# Fitting a minibinder to a nitroreductase domain-containing protein

A helix-borne tryptophan is the most distinctive residue at this site on a nitroreductase domain-containing protein. The site also takes in short strands, a largely hydrophobic loop and helices carrying lysine and arginine. Our binder is a 63-residue helical miniprotein. Every structure and every change in binding described here is computed, and none has been measured.

Target sequence: MTTHRQTDTALEPMFLHRWSPRAFDGSDMPAQDLRTILDAGRWAPSSFNYQPWRFLYATRNDAENWQRFLDLLIPFNAIWAKDASVLLFILSETTMGAPDKPSHSHSFDAGAAWAGIALQAHLLGYHAHGMVGIDMKRTRTELGIPDGFRIEAAVAIGRRGDPATLAEKLQAREVPSDRKPLDEIAYPGSFRG

Starting binder: MYSLDDLKSDNSEAFERFMKALYSEGSSEEIVEALKDLIKQSEELKNLSESEKDDFIIDYTTF

In silico complex, binder last:
Amino acid sequence: MTTHRQTDTALEPMFLHRWSPRAFDGSDMPAQDLRTILDAGRWAPSSFNYQPWRFLYATRNDAENWQRFLDLLIPFNAIWAKDASVLLFILSETTMGAPDKPSHSHSFDAGAAWAGIALQAHLLGYHAHGMVGIDMKRTRTELGIPDGFRIEAAVAIGRRGDPATLAEKLQAREVPSDRKPLDEIAYPGSFRG
Amino acid sequence: MYSLDDLKSDNSEAFERFMKALYSEGSSEEIVEALKDLIKQSEELKNLSESEKDDFIIDYTTF
């Protein structure tokens, strides 16, 4: 049975409608659309406005980097992400300008940038799907990522393709996920579970 | 279905190794092997088929 996303609030439709499909159509993304999507990530808030996020990306027309980025995904993810328009790694700077000043919020702040990217991609008619199935060792080495940055996620961004092109197990998963009821995650006052 | 939380109490070292590989420093091979090792050490999960192990990988490597 497929999940059915609903709300009884005045929630803007984009929050309900954005989801993470795997089927992409293999089209190119115009450079201006990519700039707009990344700029949405840039405008995320962050602690002290420190802006710890970094975006490393490859587009399909950059064939060498495209193949390199695909090869950094675990095979279970590469088999579907290969048809996206953009592959992206989101990093976060783990310190605040010095090795002895660790950032408490760097991953939280990078998550805000990810959400902005995903929502802006949706508003332009794309889909963004985040992953942690990444070859972490090779990604750090091959993309020259220094110790002061954490690799938070990879993202595949593209226009929707035909789900029938996916492997059967992936087709079964090509549905929007549900969410816990709001009162299970939002509490007045004290934590209750 | 089983979750990684079902494995945690009896497999804390294997669980930590999998989480570290997945989120910090693992190669593609290390992530898959760490998950397979974690499943192998669970009384509830050690008899999963290869297809069921693939389901774990598919479900826990995207968001």

Each mutant is built on the best design so far, the template, and compared with it. Swaps are always in the binder.

## The binder's C-terminal tail and neighboring helices

The starting binder has no reliable modelled position on the target, so its residues have no contacts we can assign. The first mutant has serine in place of Ile57, in helix 4, and tryptophan in place of the terminal Phe63. Under these swaps, predicted affinity goes down. The mutant is no better placed, leaving no contacts to explain the loss.

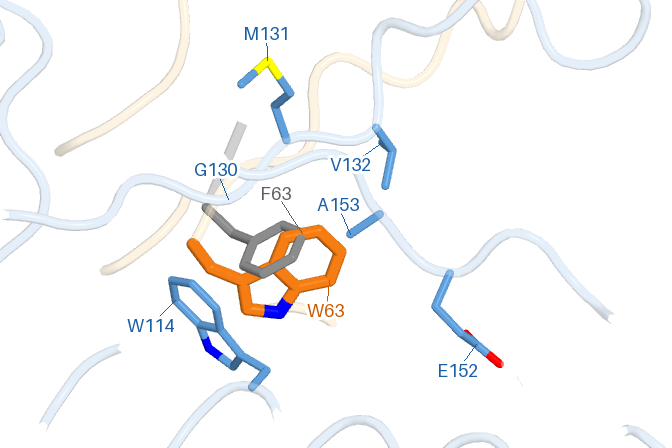
Tryptophan in place of Phe63 near target Trp114, Met131 and Val132, with the old side chain gray, the new one orange and target residues blue. Throughout, dashed lines are the polar contacts of just the one model drawn; the text goes by what most predictions agree on, which may be fewer bonds.

Next come tryptophan in place of Leu22 in helix 2, aspartate in place of Glu30 in helix 3, and tyrosine in place of Thr62 in the tail. What they do to predicted binding is weaken it. Added aromatic surface brings no settled pose.

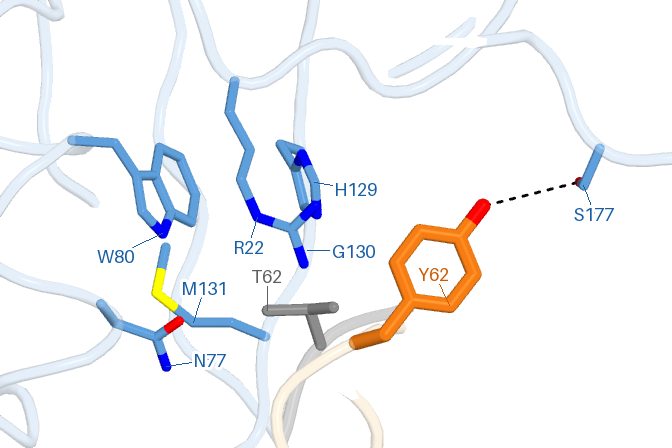
Tyrosine in place of Thr62, with target Arg22, Trp80 and His129.

Consider methionine in place of Ala21, phenylalanine in place of Asp54 and valine in place of Thr61, which together tend to leave computed binding alone. All are more hydrophobic, yet the placement stays uncertain and the template stands.

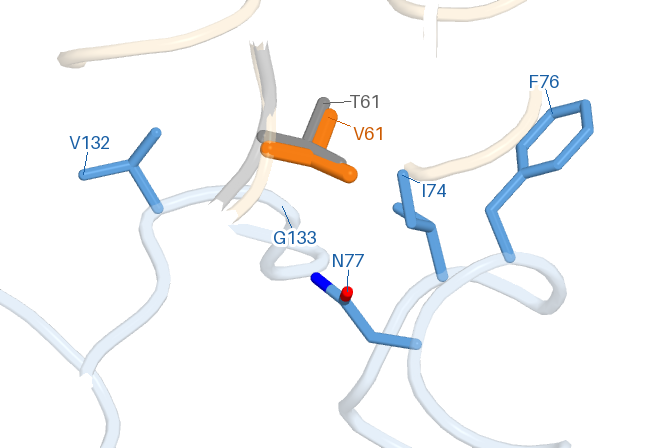
Valine in place of Thr61, with target Ile74, Phe76 and Asn77.

Another mutant has isoleucine in place of Tyr23, methionine in place of the loop residue Gly26 and tyrosine in place of Ile57. Under this set, modelled affinity falls. Losing glycine could restrict the loop, but without a dependable pose that is a guess.

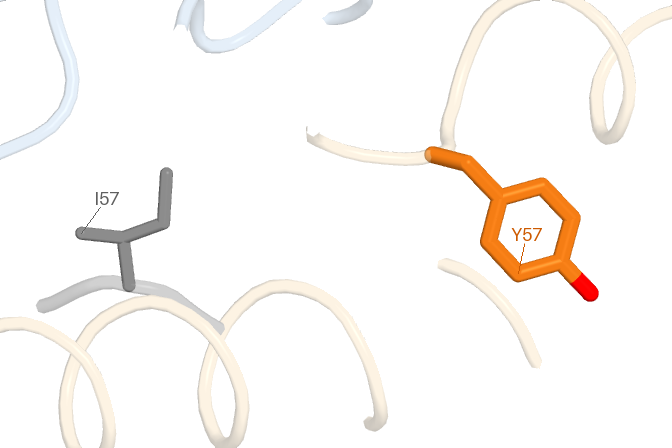
Tyrosine in place of Ile57, with the old binder laid onto the new pose and no target residue close enough to draw.

Now take tyrosine in place of Leu22 and serine in place of Phe63. Their predicted effect is to weaken binding. Again there is no trustworthy interface to tell us why.

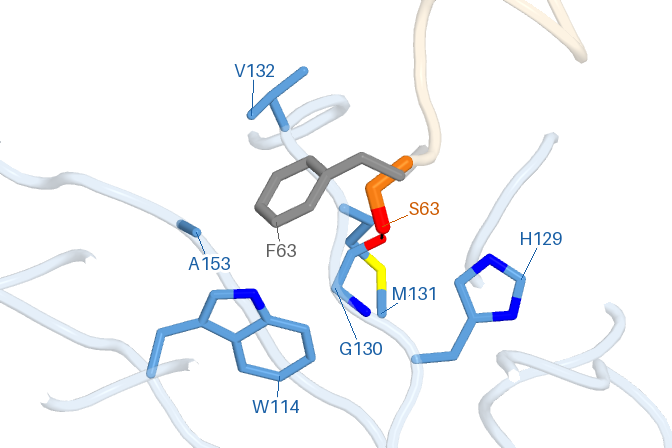
Serine in place of Phe63, with target Trp114, Gly130 and Val132.

Consider threonine in place of the loop residue Ser27, leucine in place of Tyr60 in helix 4 and threonine in place of Phe63, a combination that tends to improve predicted binding. It becomes the template, and we have a pose to read. Thr27 rests against target Asp135 and Lys137, while Leu60 grazes Val132. Thr63 packs against the target and pairs its backbone with Gly130, also hydrogen-bonding to that backbone through its hydroxyl. Pairing with a strand plausibly anchors the tail, though no swap can take sole credit.

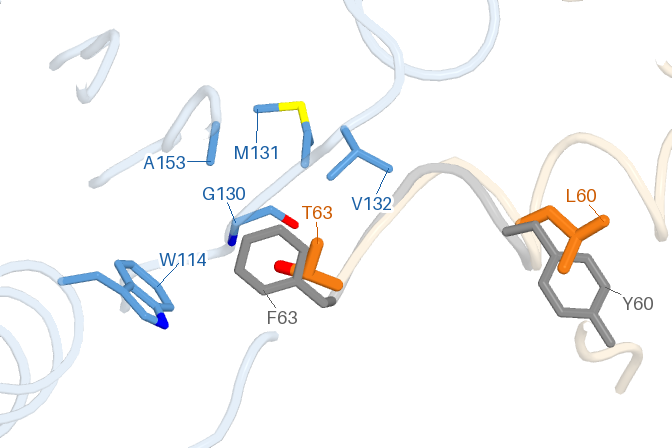
Threonine in place of Phe63 and leucine in place of Tyr60, with target Trp114, Gly130 and Val132.

## The loop after helix 2 and the charged contacts

The next mutant has serine in place of Asp10, which has no lasting target contact, and aspartate in place of Glu25, which brushes target Met136 and Lys137. Under this pair, predicted affinity goes up, and both are carried forward. Ser10 stays clear of the target and Asp25 brushes the same residues, so the contacts do not explain the gain.

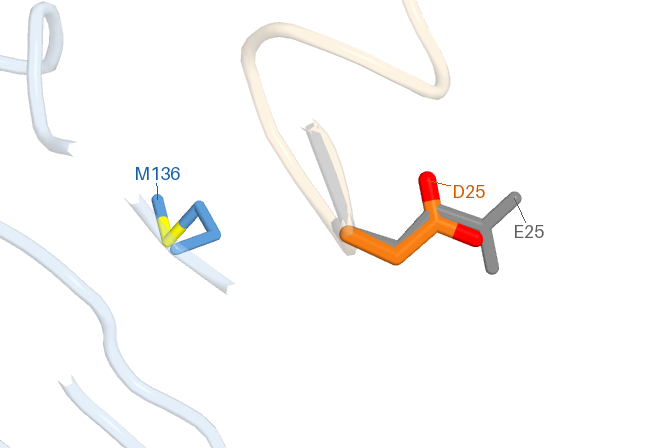
Aspartate in place of Glu25, beside target Met136.

Then we have leucine in place of that Asp25 and methionine in place of Glu29, which lies near the like charge of target Asp135. What this does to modelled binding is weaken it severely, and the pose dissolves. Relieving a repulsion might have helped, but both swaps remove acids from a region facing basic target residues, which may matter more.

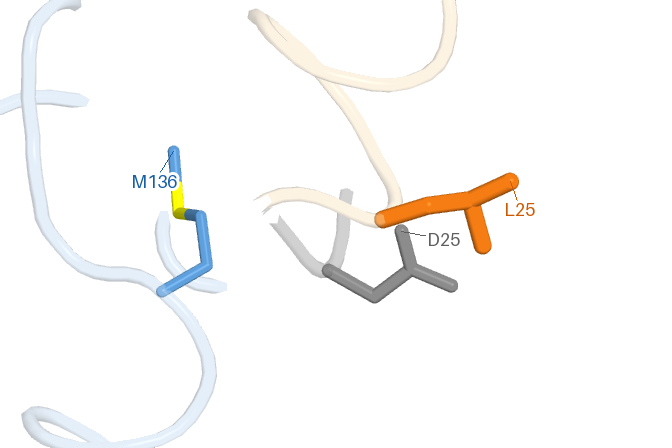
Leucine in place of Asp25, beside target Met136.

Binder Ala21 grazes target Met136, Asp59 makes a salt bridge to Arg173, and Thr63 hydrogen-bonds to Gly130. Consider tyrosine in place of Ala21, alanine in place of Asp59 and valine in place of Thr63, which tend to worsen predicted binding. Tyr21 still only grazes Met136. Ala59 cannot make the salt bridge, and Val63 keeps the backbone pairing but lacks the hydroxyl. Target Lys169 also loses binder Ser51 and Asp55, gaining Asp54 instead. The lost polar contacts are the likeliest cost.

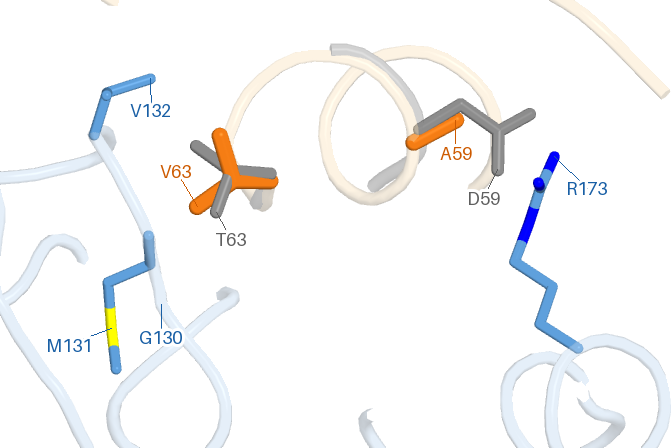
Valine in place of Thr63 and alanine in place of Asp59, with target Gly130, Met131 and Arg173.

Binder Ser24 lightly touches target Met136 and Arg150, Gly26 pairs its backbone with Met136, and Glu29 still sits near Asp135. Under tryptophan in place of Ser24, tyrosine in place of Gly26 and arginine in place of Glu29, computed affinity drops sharply. No reliable pose survives. Large rings may crowd a loop that approaches backbone to backbone, and the charge reversal could add to the damage.

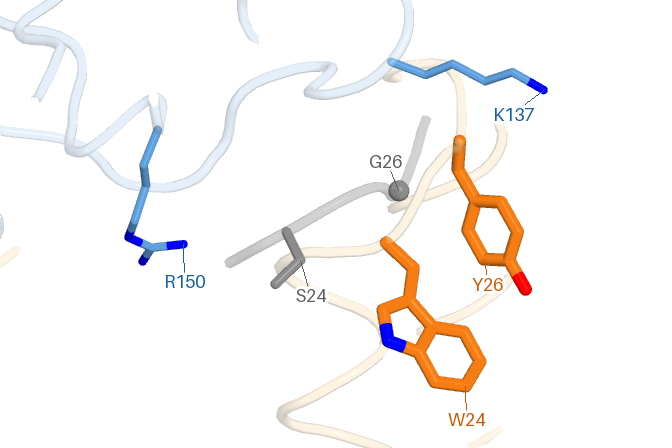
Tyrosine in place of Gly26 and tryptophan in place of Ser24, with the mutant laid onto the earlier design's pose near target Lys137 and Arg150.

## Around the target's Ile74, Phe76 and Gly130

Binder Asp54 leans on target Phe76, while Thr61 packs against Ile74 and Gly133 and makes backbone hydrogen bonds with Asn77, Val132 and Gly133. What glutamate in place of Asp54 and isoleucine in place of Thr61 do to predicted binding is leave it about as it is. Glu54 shifts to Lys169. Ile61 packs against Ile74 and Phe76, but the tail loses its backbone pairing with Gly130, Val132 and Gly133. Hydrophobic contact may be offsetting lost hydrogen bonds, and the template stays.

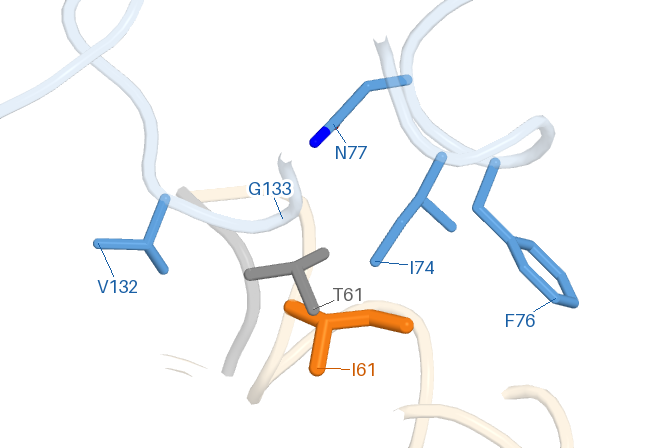
Isoleucine in place of Thr61, with target Ile74, Phe76 and Gly133.

Binder Ser28 touches target Ile74 and hydrogen-bonds to Asp135. Ile58 nestles among Phe76, Lys169, Leu170 and Arg173, and Asp59 bridges to that arginine. Consider valine in place of Ser28, lysine in place of Ile58 and tyrosine in place of Asp59, which worsen modelled binding greatly. The binder loses its defined position. A hydroxyl and a salt bridge are gone, and a positive charge is aimed at a greasy patch rimmed by basic residues; any of these could be responsible.

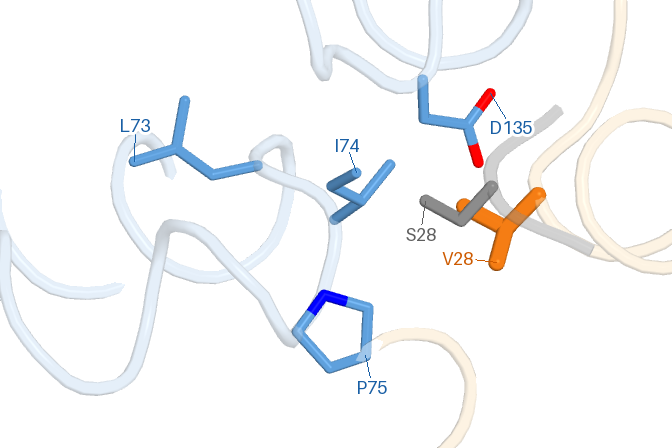
Valine in place of Ser28, with target Leu73, Ile74 and Asp135.

Next are asparagine in place of Ser24, which only skims target Arg150 and Met136, and phenylalanine in place of Thr63, at Gly130 and Met131. Under these swaps, predicted affinity rises, giving a new template. Asn24 hydrogen-bonds to Arg150. Phe63 keeps the Gly130 backbone pairing and extends its packing to Trp114, Val132 and Ala153, a hydrophobic recess that threonine seems too small to fill. The starting binder had this same phenylalanine, so its value apparently depends on the rest of the design.

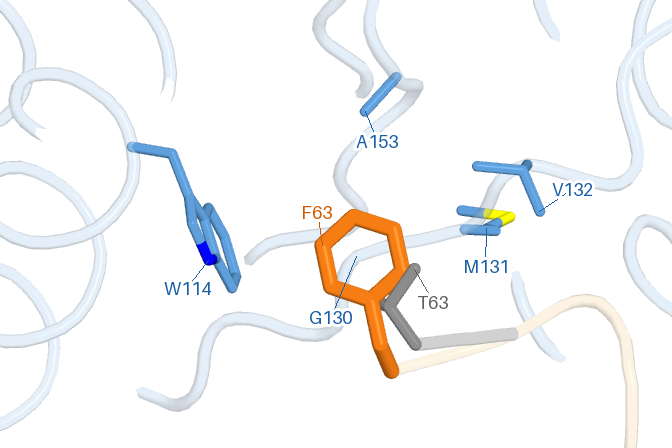
Phenylalanine in place of Thr63, with target Trp114, Met131, Val132 and Ala153.

Now take isoleucine in place of Leu4, in helix 1 with no steady target contact, and glutamate in place of Asp54, against target Phe76. Their computed effect on binding is negligible, and neither is kept. Ile4 stays clear and Glu54 still meets Phe76, although a few contacts elsewhere slip. Either acid seems acceptable at position 54.

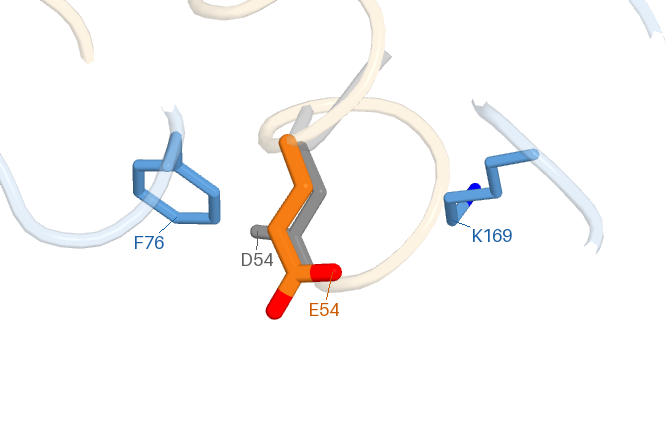
Glutamate in place of Asp54, with target Phe76 and Lys169.

Consider leucine in place of Ser28, the partner of target Asp135, and asparagine in place of Phe63, the ring against Trp114, which tend to worsen predicted binding. Leu28 adds packing against Leu73 and Ile134 but gives up the side-chain hydrogen bond to Asp135. Asn63 holds on only to Gly130. The emptied recess and the missing hydroxyl probably outweigh the new packing.

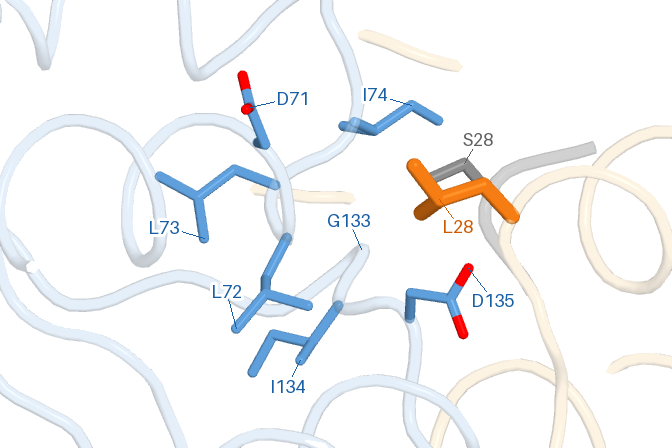
Leucine in place of Ser28, with target Leu73, Ile74, Ile134 and Asp135.

## The interface's outskirts

This mutant has threonine in place of Ser3 and, along helix 3, leucine in place of Lys36, alanine in place of Leu38 and lysine in place of Gln41. None of the old residues steadily touches the target. Under this set, predicted affinity goes up, and it becomes the template. The new residues make no steady contact either. However, binder Gly26 gains backbone pairing with target Lys137 and Thr61 regains Asn77, while the tail lets go of His129 and Ser20. An indirect effect through the binder's fold is plausible.

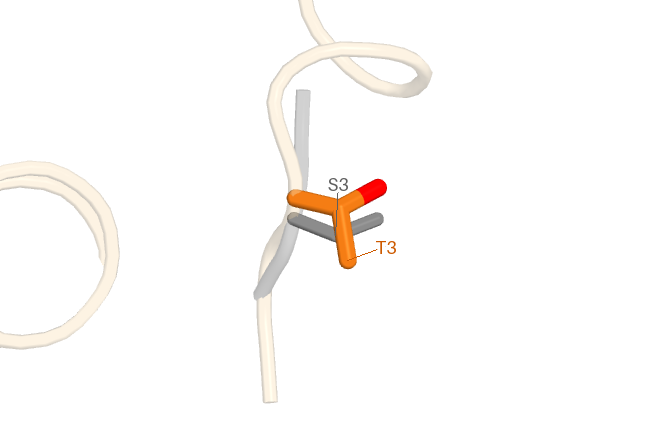
Threonine in place of Ser3, with no target residue close enough to draw.

Then come isoleucine in place of Leu4, still clear of the target, and tyrosine in place of Ala21, which grazes target Met136. What they do to predicted binding is strengthen it, and both are kept. Their contacts are unchanged and offer no explanation. Tyr21 evidently is not harmful in every setting.

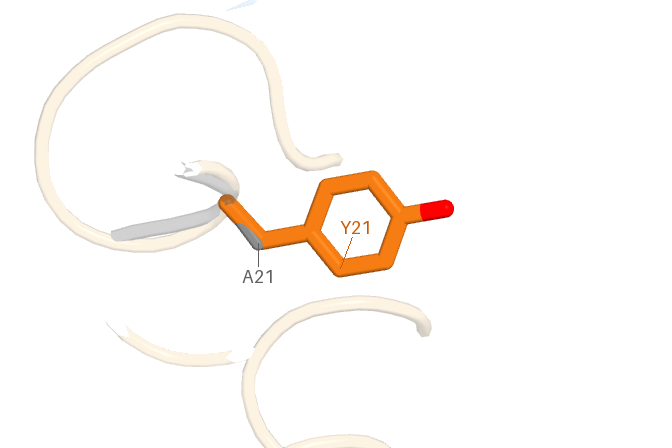
Tyrosine in place of Ala21, with no target residue close enough to draw.

## What the site asks of a binder

That mutant is the best overall, with far better predicted binding than the start and a confidently modelled interface.

Final binder: MYTIDDLKSSNSEAFERFMKYLYNDGTSEEIVEALLDAIKKSEELKNLSESEKDDFIIDLTTF

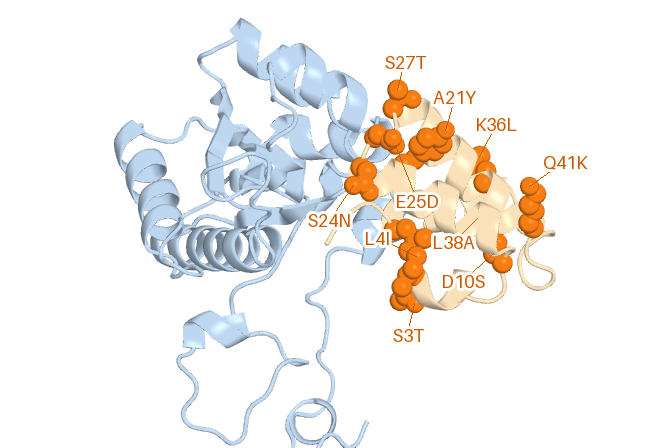
The final complex, with the target pale blue, the binder pale orange and side chains that differ from the start as orange spheres.

The predictions favor a tail that pairs its backbone with target Gly130, Val132 and Gly133, through binder Thr61 and Phe63, and sets a phenyl ring against Trp114 and Ala153. They favor hydrophobic side chains at binder positions 57 and 58 against Phe76, with Asp55 and Asp59 meeting the basic rim of Lys169 and Arg173.

Across the site, they favor a compact loop, with binder Gly26 pairing with target Met136 and Lys137 and the Ser28 hydroxyl reaching Asp135. Acids at positions 25 and 29 look worth keeping, since Glu29 ultimately bridges to target Arg138 despite its proximity to Asp135.

They disfavor bulky rings at binder positions 24 and 26, a positive charge at 58, loss of the acid at 59, and asparagine at 63 once the tail is seated. Because the swaps came in groups, these preferences are inferences from combinations rather than verdicts on single residues.